# Fitting an antibody to an Actinokineospora ACT domain protein

This site poses a mixed chemical problem. Its helices, strands and loops place acidic side chains, which need water or polar partners, beside hydrophobic ones, which favor burial. The target is an ACT domain-containing protein from Actinokineospora, possibly just one domain of it, and the binder is an antibody Fv.

Target sequence: MTDPGPLRVLVTVDDDGMGRLPDLVADLRAVGLSVDAVLEHVGVVTGSIDPAGVAGVRAVLGVEGIELERSDWGF

Starting design: VH: EVKLLESGGGLVQPGGSQKLSCAASGFTFSKYLMSWVRQAPGKGLEWIGEIKSDGNTTNYTPSLKDKFIISRDNAKNTLYLQMSKVRSEDTALYYCARLAPNGLKYWGQGTTLTVSS VL: DIVMTQAAFSNPVTLGTSASISCRSSKSLELLFGITLLYWYLQKPGQSPQLLIYQLTKRFSGVPDRFSSSGSGTDFTLRISRVEAEDVGVYYCAQALELPYTFGGGTKLEIK

The two are predicted to dock like this:
Amino acid sequence: MTDPGPLRVLVTVDDDGMGRLPDLVADLRAVGLSVDAVLEHVGVVTGSIDPAGVAGVRAVLGVEGIELERSDWGF
Amino acid sequence: EVKLLESGGGLVQPGGSQKLSCAASGFTFSKYLMSWVRQAPGKGLEWIGEIKSDGNTTNYTPSLKDKFIISRDNAKNTLYLQMSKVRSEDTALYYCARLAPNGLKYWGQGTTLTVSS
Amino acid sequence: DIVMTQAAFSNPVTLGTSASISCRSSKSLELLFGITLLYWYLQKPGQSPQLLIYQLTKRFSGVPDRFSSSGSGTDFTLRISRVEAEDVGVYYCAQALELPYTFGGGTKLEIK
């Protein structure tokens, strides 16, 4: 059975996360995020992750939220 | 409470140099990206540049990068703007600002640089 | 550089009525996933700028809901319903999509 593949995601960072950004990015990688870009000025990290890892991203200290790229039709 | 206090403004002759300071308190200064923004009299806001928390990475508005050097001393909780070859159009109120994920949230009161012949 | 364009003055408004302030960018400010990196600042007379709106539509903490912002592509509008005397000042739009970060020239809100 083939996995649907990794999801492209945008992670938003809160003010406390801005003050620990290198560690936050390392924590994101540890939960399986493949980081594409760190947009420090706006507190955003972009990348991809297997769907099973999304809950882990939300649990990282300093993460405000996660936005998923909508890549499928017809839900 | 986040506080930013600029100093070091004053009168400078054209072609001269000046160094502005910004004293920071109320947050762990060494962890945050800091910016300088200026406002010429009766004019709008102009972003000068920024410096990352480690003090080694800077970005500038391209027209200003040869004249202005942003630095920081994390042990002293102080941000600096070194200006050289100043001209009359550099007369402005200079703000330091701390970045937050929602934009430039924290601003100082500004310090005025006046360039006169 | 991304150029942000604003008129220097709004049409004067009567207290308690609505005002609109326009901003145009030389390039789309849309980031991936539909996030738009357009910001509004207010500079009240004699004060430092203060953040009002971030990411096009999100009000900063403590900003009244009579402030709203909308737009698409390169055209943006800040609307202020029930204008109060404390709303007097210069409104700046700004972009955070690309370095260097740039501001509009500012629009002065006038009360008649």

All structures and outcomes here are computed, and none is measured in an assay. Numbering is sequential along each chain, without an antibody numbering scheme. Binder residues are marked VH or VL; unmarked residues belong to the target.

Initially, VH faces the region from Val13 to Gly19, while VL CDR-L1 covers strand residues including Leu10 and Glu69. Both chains meet the loop carrying Glu40, His41 and Val42. Each variant is made from the running best and compared with it.

## VL Thr36 to Ile and VL Tyr101 to Phe

What does shedding hydroxyls in CDR-L1 and CDR-L3 do?

Result: Predicted binding is stronger, and both mutations carry forward. VL Phe101 packs against His41 as the tyrosine did, suggesting that the ring suffices. Neither residue at VL 36 touches the target steadily. VH Glu50 gains packing with His41, and VL Phe33 with Glu67, but neither mutation can take sole credit.

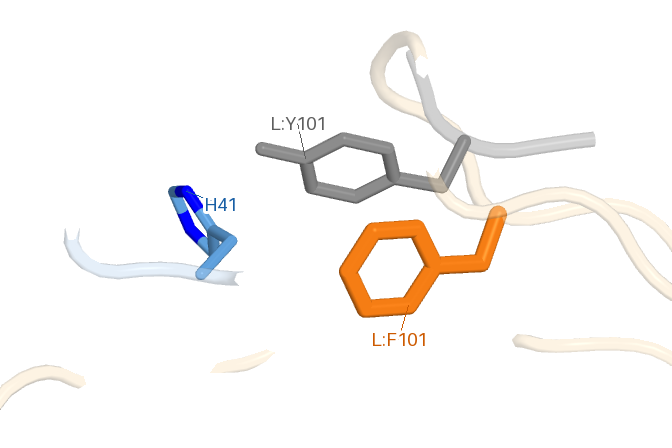
VL Tyr101 to Phe beside His41, with the old side chain gray, the new one orange and target residues blue. Throughout, dashed lines are the polar contacts of just the one model drawn; the text follows the consensus of the predictions, so the two can differ.

## VL Leu32 to Tyr

How does an aromatic ring fare at this CDR-L1 position?

Result: Predicted binding is about the same, so the running best stands. The leucine only grazes Leu10 and Thr46. Tyrosine rests against Thr46, but VL Phe33 loses Glu67, perhaps offsetting the gain.

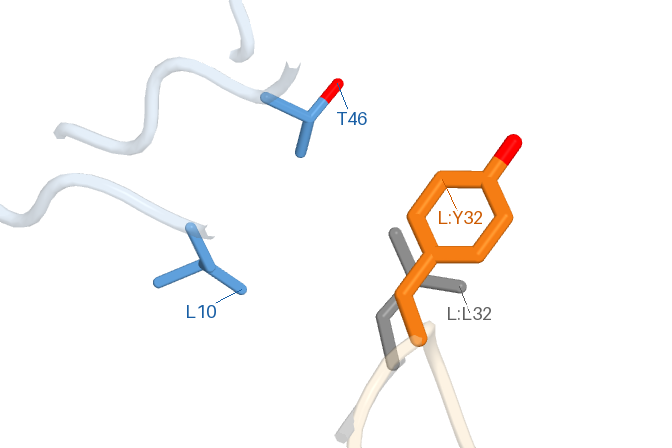
VL Leu32 to Tyr, with Leu10 and Thr46.

## VH Pro101 to Leu and VL Ile35 to Arg

What follows from a more flexible CDR-H3 residue and a new CDR-L1 charge?

Result: The variant has weaker predicted binding and is dropped. VH Pro101 fits against Val13, Asp14, Asp15 and Met18, whereas leucine merely brushes Asp15. VL Arg35 keeps the Leu10 contact and adds a salt bridge to Glu67. Losing the compact proline's fit may outweigh that bridge, though neither mutation is tested alone.

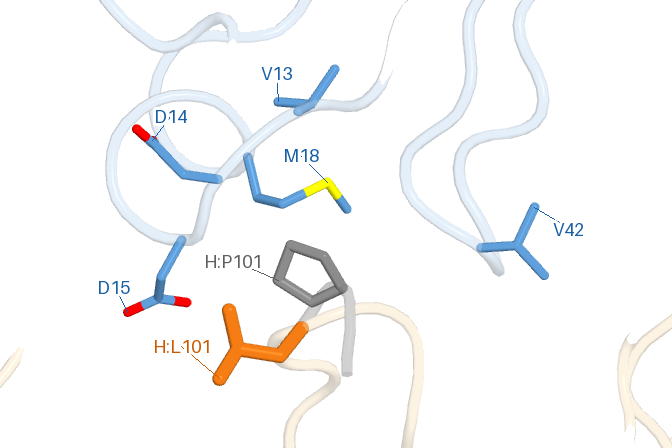
VH Pro101 to Leu, with Val13, Asp14, Asp15, Met18 and Val42.

## VH Ala100 to Asn and VL Ala96 to Glu

Can alanines in CDR-H3 and CDR-L3 become larger and polar?

Result: Predicted binding is far weaker, and both alanines stay. VH Asn100 turns a faint contact with Asp15 into a hydrogen bond, but VH Leu99 loses Met18. VL Glu96, like the alanine, scarcely reaches Val42. Crowding, or an acid brought near an acidic target, could cost more than the new contacts repay.

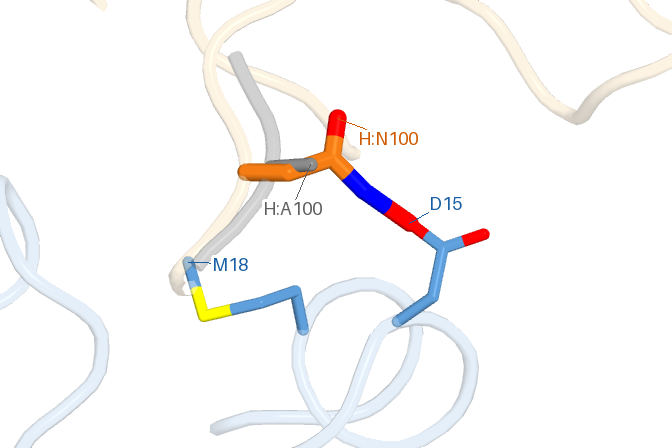
VH Ala100 to Asn, with Asp15 and Met18.

## VH Tyr32 to Trp

How does a larger ring suit CDR-H1?

Result: This mutation weakens predicted binding and is not kept. Tryptophan preserves packing with Met18 and Gly19 but loses tyrosine's hydrogen bond to the Asp15 backbone. The Asp15 salt bridge also shifts from VH Arg98 to VH Lys105. Tyrosine's combination of shape and hydrogen bonding seems to matter.

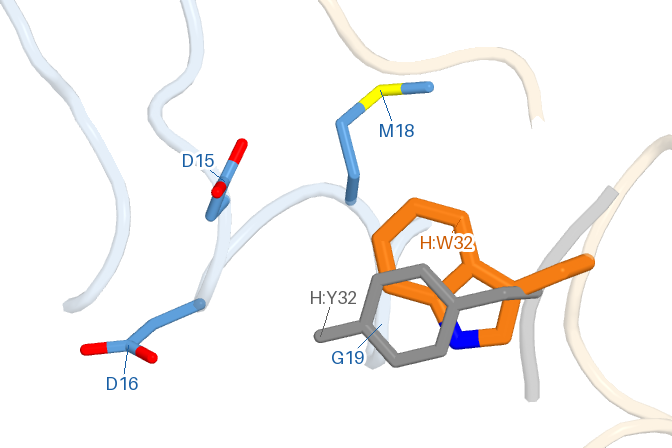
VH Tyr32 to Trp, with Asp15, Asp16, Met18 and Gly19.

## VH Leu99 to Ile

Does side-chain branching matter here in CDR-H3?

Result: Little changes in predicted binding, and leucine remains. Both isomers lie against Met18 and His41, suggesting that either supplies suitable hydrophobic bulk.

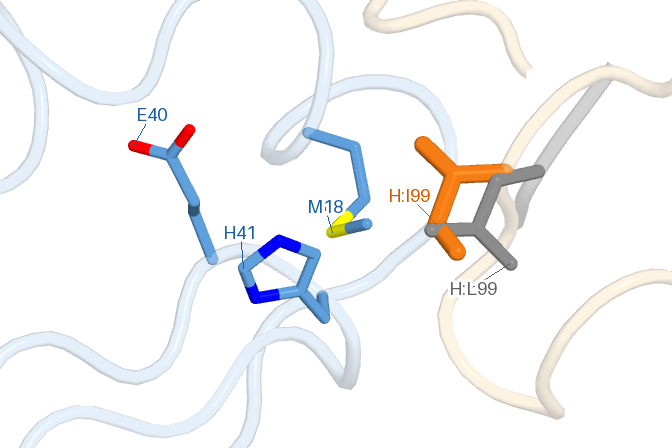
VH Leu99 to Ile, with Met18, Glu40 and His41.

## VH Lys52 to Ser and VL Phe33 to Val

What happens when side chains shrink in CDR-H2 and CDR-L1?

Result: Binding is predicted to be weaker, so the pair is discarded. VH Ser52 gives up lysine's salt bridge to Glu40. VL Val33 makes backbone hydrogen bonds with Glu69 and Arg70, but retains only Glu69 from phenylalanine's broad footprint, which includes Arg8, Val9 and Leu10. Either loss could be responsible.

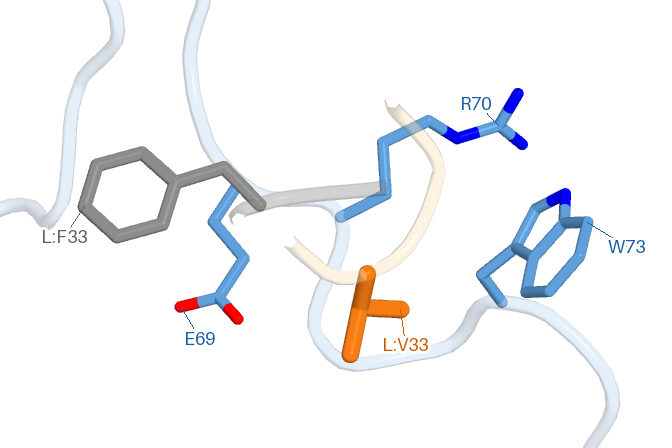
VL Phe33 to Val, with the old binder laid onto the new pose beside Glu69, Arg70 and Trp73.

## VH Leu33 to Phe

What does exchanging an aliphatic group for a ring do in CDR-H1?

Result: Predicted binding becomes stronger, making this the running best. Leucine only skims His41, while phenylalanine packs against both Glu40 and His41. VH Lys52 loses packing with Glu40 but keeps its salt bridge. The broad, flat ring probably covers this loop more fully.

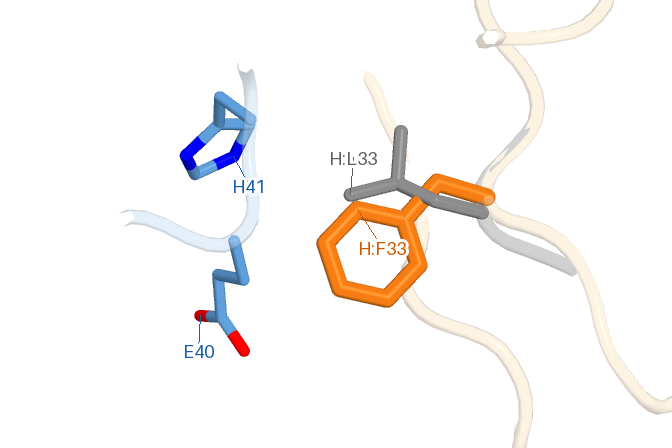
VH Leu33 to Phe, with Glu40 and His41.

## VH Ala100 to Ser and VL Leu31 to Ile

How do conservative swaps in CDR-H3 and CDR-L1 fare?

Result: Predicted binding holds roughly level, and neither mutation is adopted. VH Ser100 keeps alanine's light contact with Asp15, Met18 and His41. VL Leu31 packs against Leu39 and Val44, whereas isoleucine just grazes Leu39, so that packing may be dispensable.

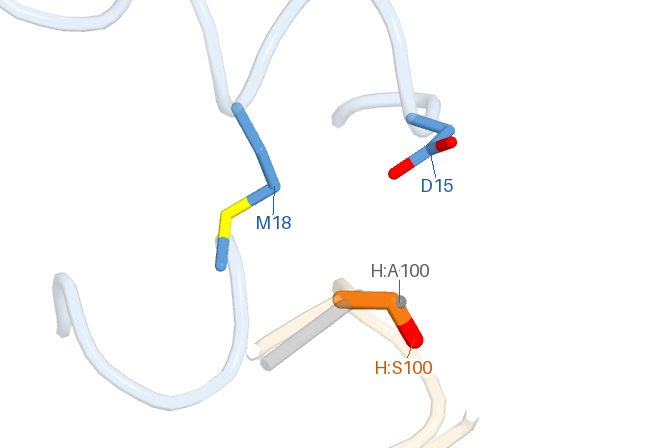
VH Ala100 to Ser, with Asp15 and Met18.

## VL Thr57 to Ser and VL Phe60 to Leu

What comes of trimming side chains in CDR-L2?

Result: The pair gives stronger predicted binding and joins the running best. Neither position contacts the target steadily, before or after, so the contacts do not explain the gain.

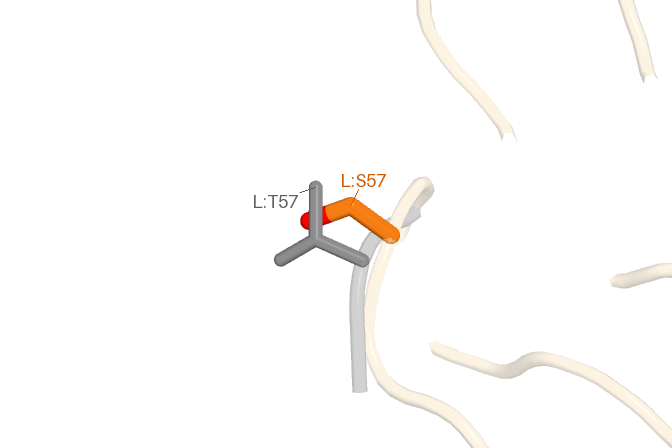
VL Thr57 to Ser, with no target residue close enough to draw.

## VH Asn102 to Glu and VL Leu32 to Pro

What do an acid in CDR-H3 and a proline in CDR-L1 bring?

Result: Predicted binding strengthens, and both mutations are retained. VH 102 has no steady target contact either way. VL Pro32 gives up leucine's faint contacts with Arg8, Leu10 and Thr46, and VL Leu31 loses Leu39. Proline might steady the loop, but the contacts offer no explanation.

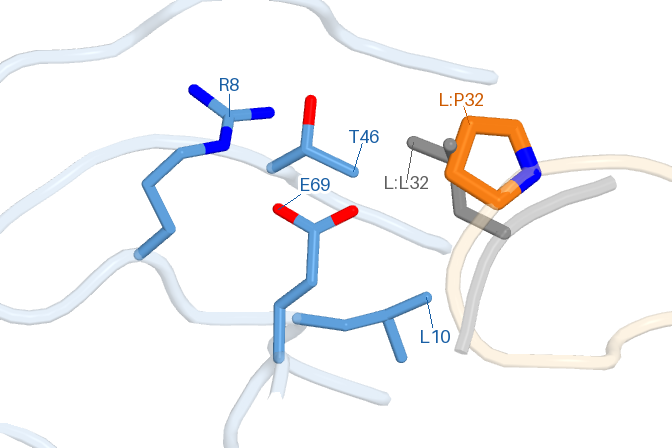
VL Leu32 to Pro, with Arg8, Leu10, Thr46 and Glu69.

## VL Tyr39 to Arg and VL Phe101 to Leu

Can aromatic residues in CDR-L1 and CDR-L3 be replaced?

Result: Predicted binding is weaker, and the running best is unchanged. VL Arg39 trades tyrosine's slight touch on Val42 for a hydrogen bond to the His41 backbone. VL Leu101 loses the His41 packing that both tyrosine and phenylalanine provide. A ring seems useful there, although arginine may share responsibility.

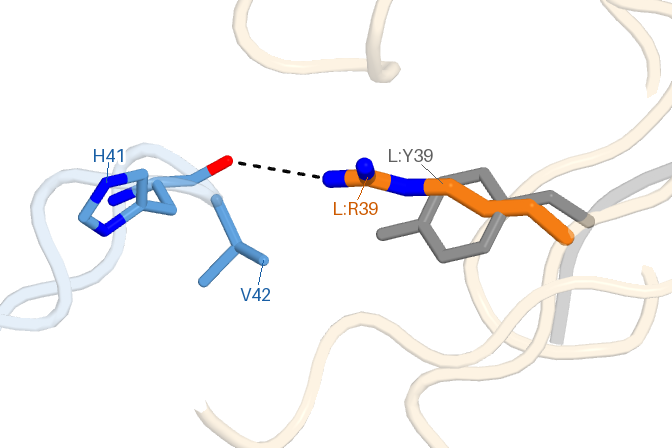
VL Tyr39 to Arg, with His41 and Val42.

## VH Phe33 to Ile and VL Phe33 to Asp

What if each chain exchanges its CDR1 phenylalanine?

Result: The variant is set aside with much weaker predicted binding. VH Ile33 hardly reaches Glu40 and His41. VL Asp33 retains only Leu10 and Glu69 from the ring's footprint and puts a negative charge near Glu69. Lost packing and repulsion probably combine.

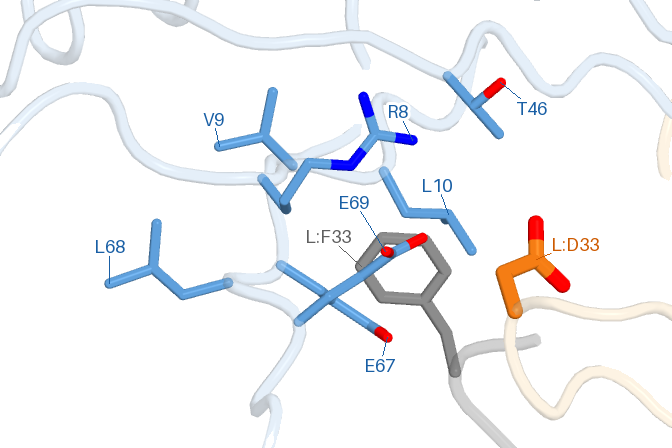
VL Phe33 to Asp, with Arg8, Val9, Leu10, Thr46, Glu67, Leu68 and Glu69.

## VH Tyr106 to Met

How does a flexible side chain serve at the end of CDR-H3?

Result: Methionine yields weaker predicted binding, so tyrosine stays. A marginal contact with Asp15 disappears, and VH Tyr32 stops packing against that residue. VH Tyr106 may therefore help position other side chains.

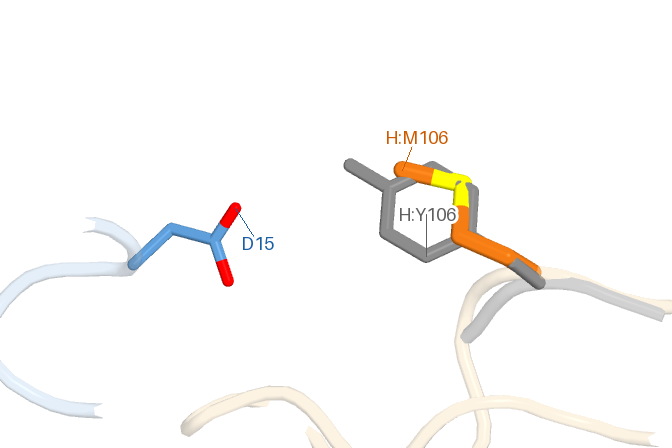
VH Tyr106 to Met, with Asp15.

## VH Tyr32 to Gln and VL Leu37 to Ile

What do an amide in CDR-H1 and different branching in CDR-L1 do?

Result: Predicted binding weakens, and neither mutation is kept. VH Gln32 loses the hydrogen bond to the Asp15 backbone and only brushes Asp15, Met18 and Gly19. VH Pro101 also loses Val13. VL Ile37 still packs against Val42, making glutamine the likelier cause, consistent with the tryptophan variant.

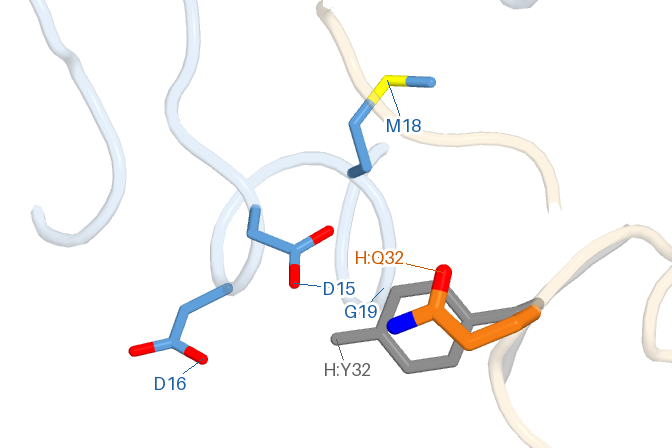
VH Tyr32 to Gln, with Asp15, Asp16, Met18 and Gly19.

## The overall best design

The best design carries VH Leu33 to Phe and Asn102 to Glu, plus VL Leu32 to Pro, Thr36 to Ile, Thr57 to Ser, Phe60 to Leu and Tyr101 to Phe. Its predicted binding is far stronger than at the start, and its interface is modelled with confidence.

Final design: VH: EVKLLESGGGLVQPGGSQKLSCAASGFTFSKYFMSWVRQAPGKGLEWIGEIKSDGNTTNYTPSLKDKFIISRDNAKNTLYLQMSKVRSEDTALYYCARLAPEGLKYWGQGTTLTVSS VL: DIVMTQAAFSNPVTLGTSASISCRSSKSLELPFGIILLYWYLQKPGQSPQLLIYQLSKRLSGVPDRFSSSGSGTDFTLRISRVEAEDVGVYYCAQALELPFTFGGGTKLEIK

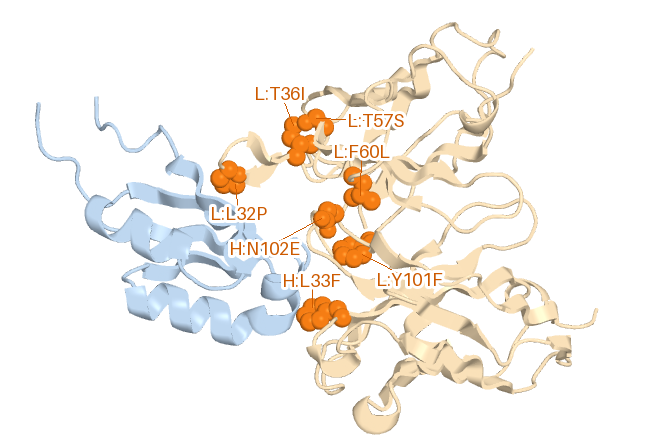
The final complex, with the target pale blue, the binder pale orange and side chains that differ from the start as orange spheres.

## What this target wants

The predictions favor aromatic packing at separate patches: VH Tyr32 against Asp15, Met18 and Gly19; VH Phe33 and VL Phe101 around His41; and VL Phe33 across the strands bearing Leu10 and Glu69.

Around these rings, they favor compact VH Pro101, leucine or isoleucine at VH 99, a small residue at VH 100 and supporting VH Tyr106. The modelled polar anchors are VH Arg98 with Asp15, VH Tyr32 with its backbone, VH Lys52 with Glu40 and VH Glu50 with His41.

The predictions argue against shrinking the interface rings, enlarging VH Tyr32, placing an acid beside Glu69, or sacrificing broad packing for a new hydrogen bond or salt bridge. Much of this guidance comes from paired mutations, so individual contributions remain inferences.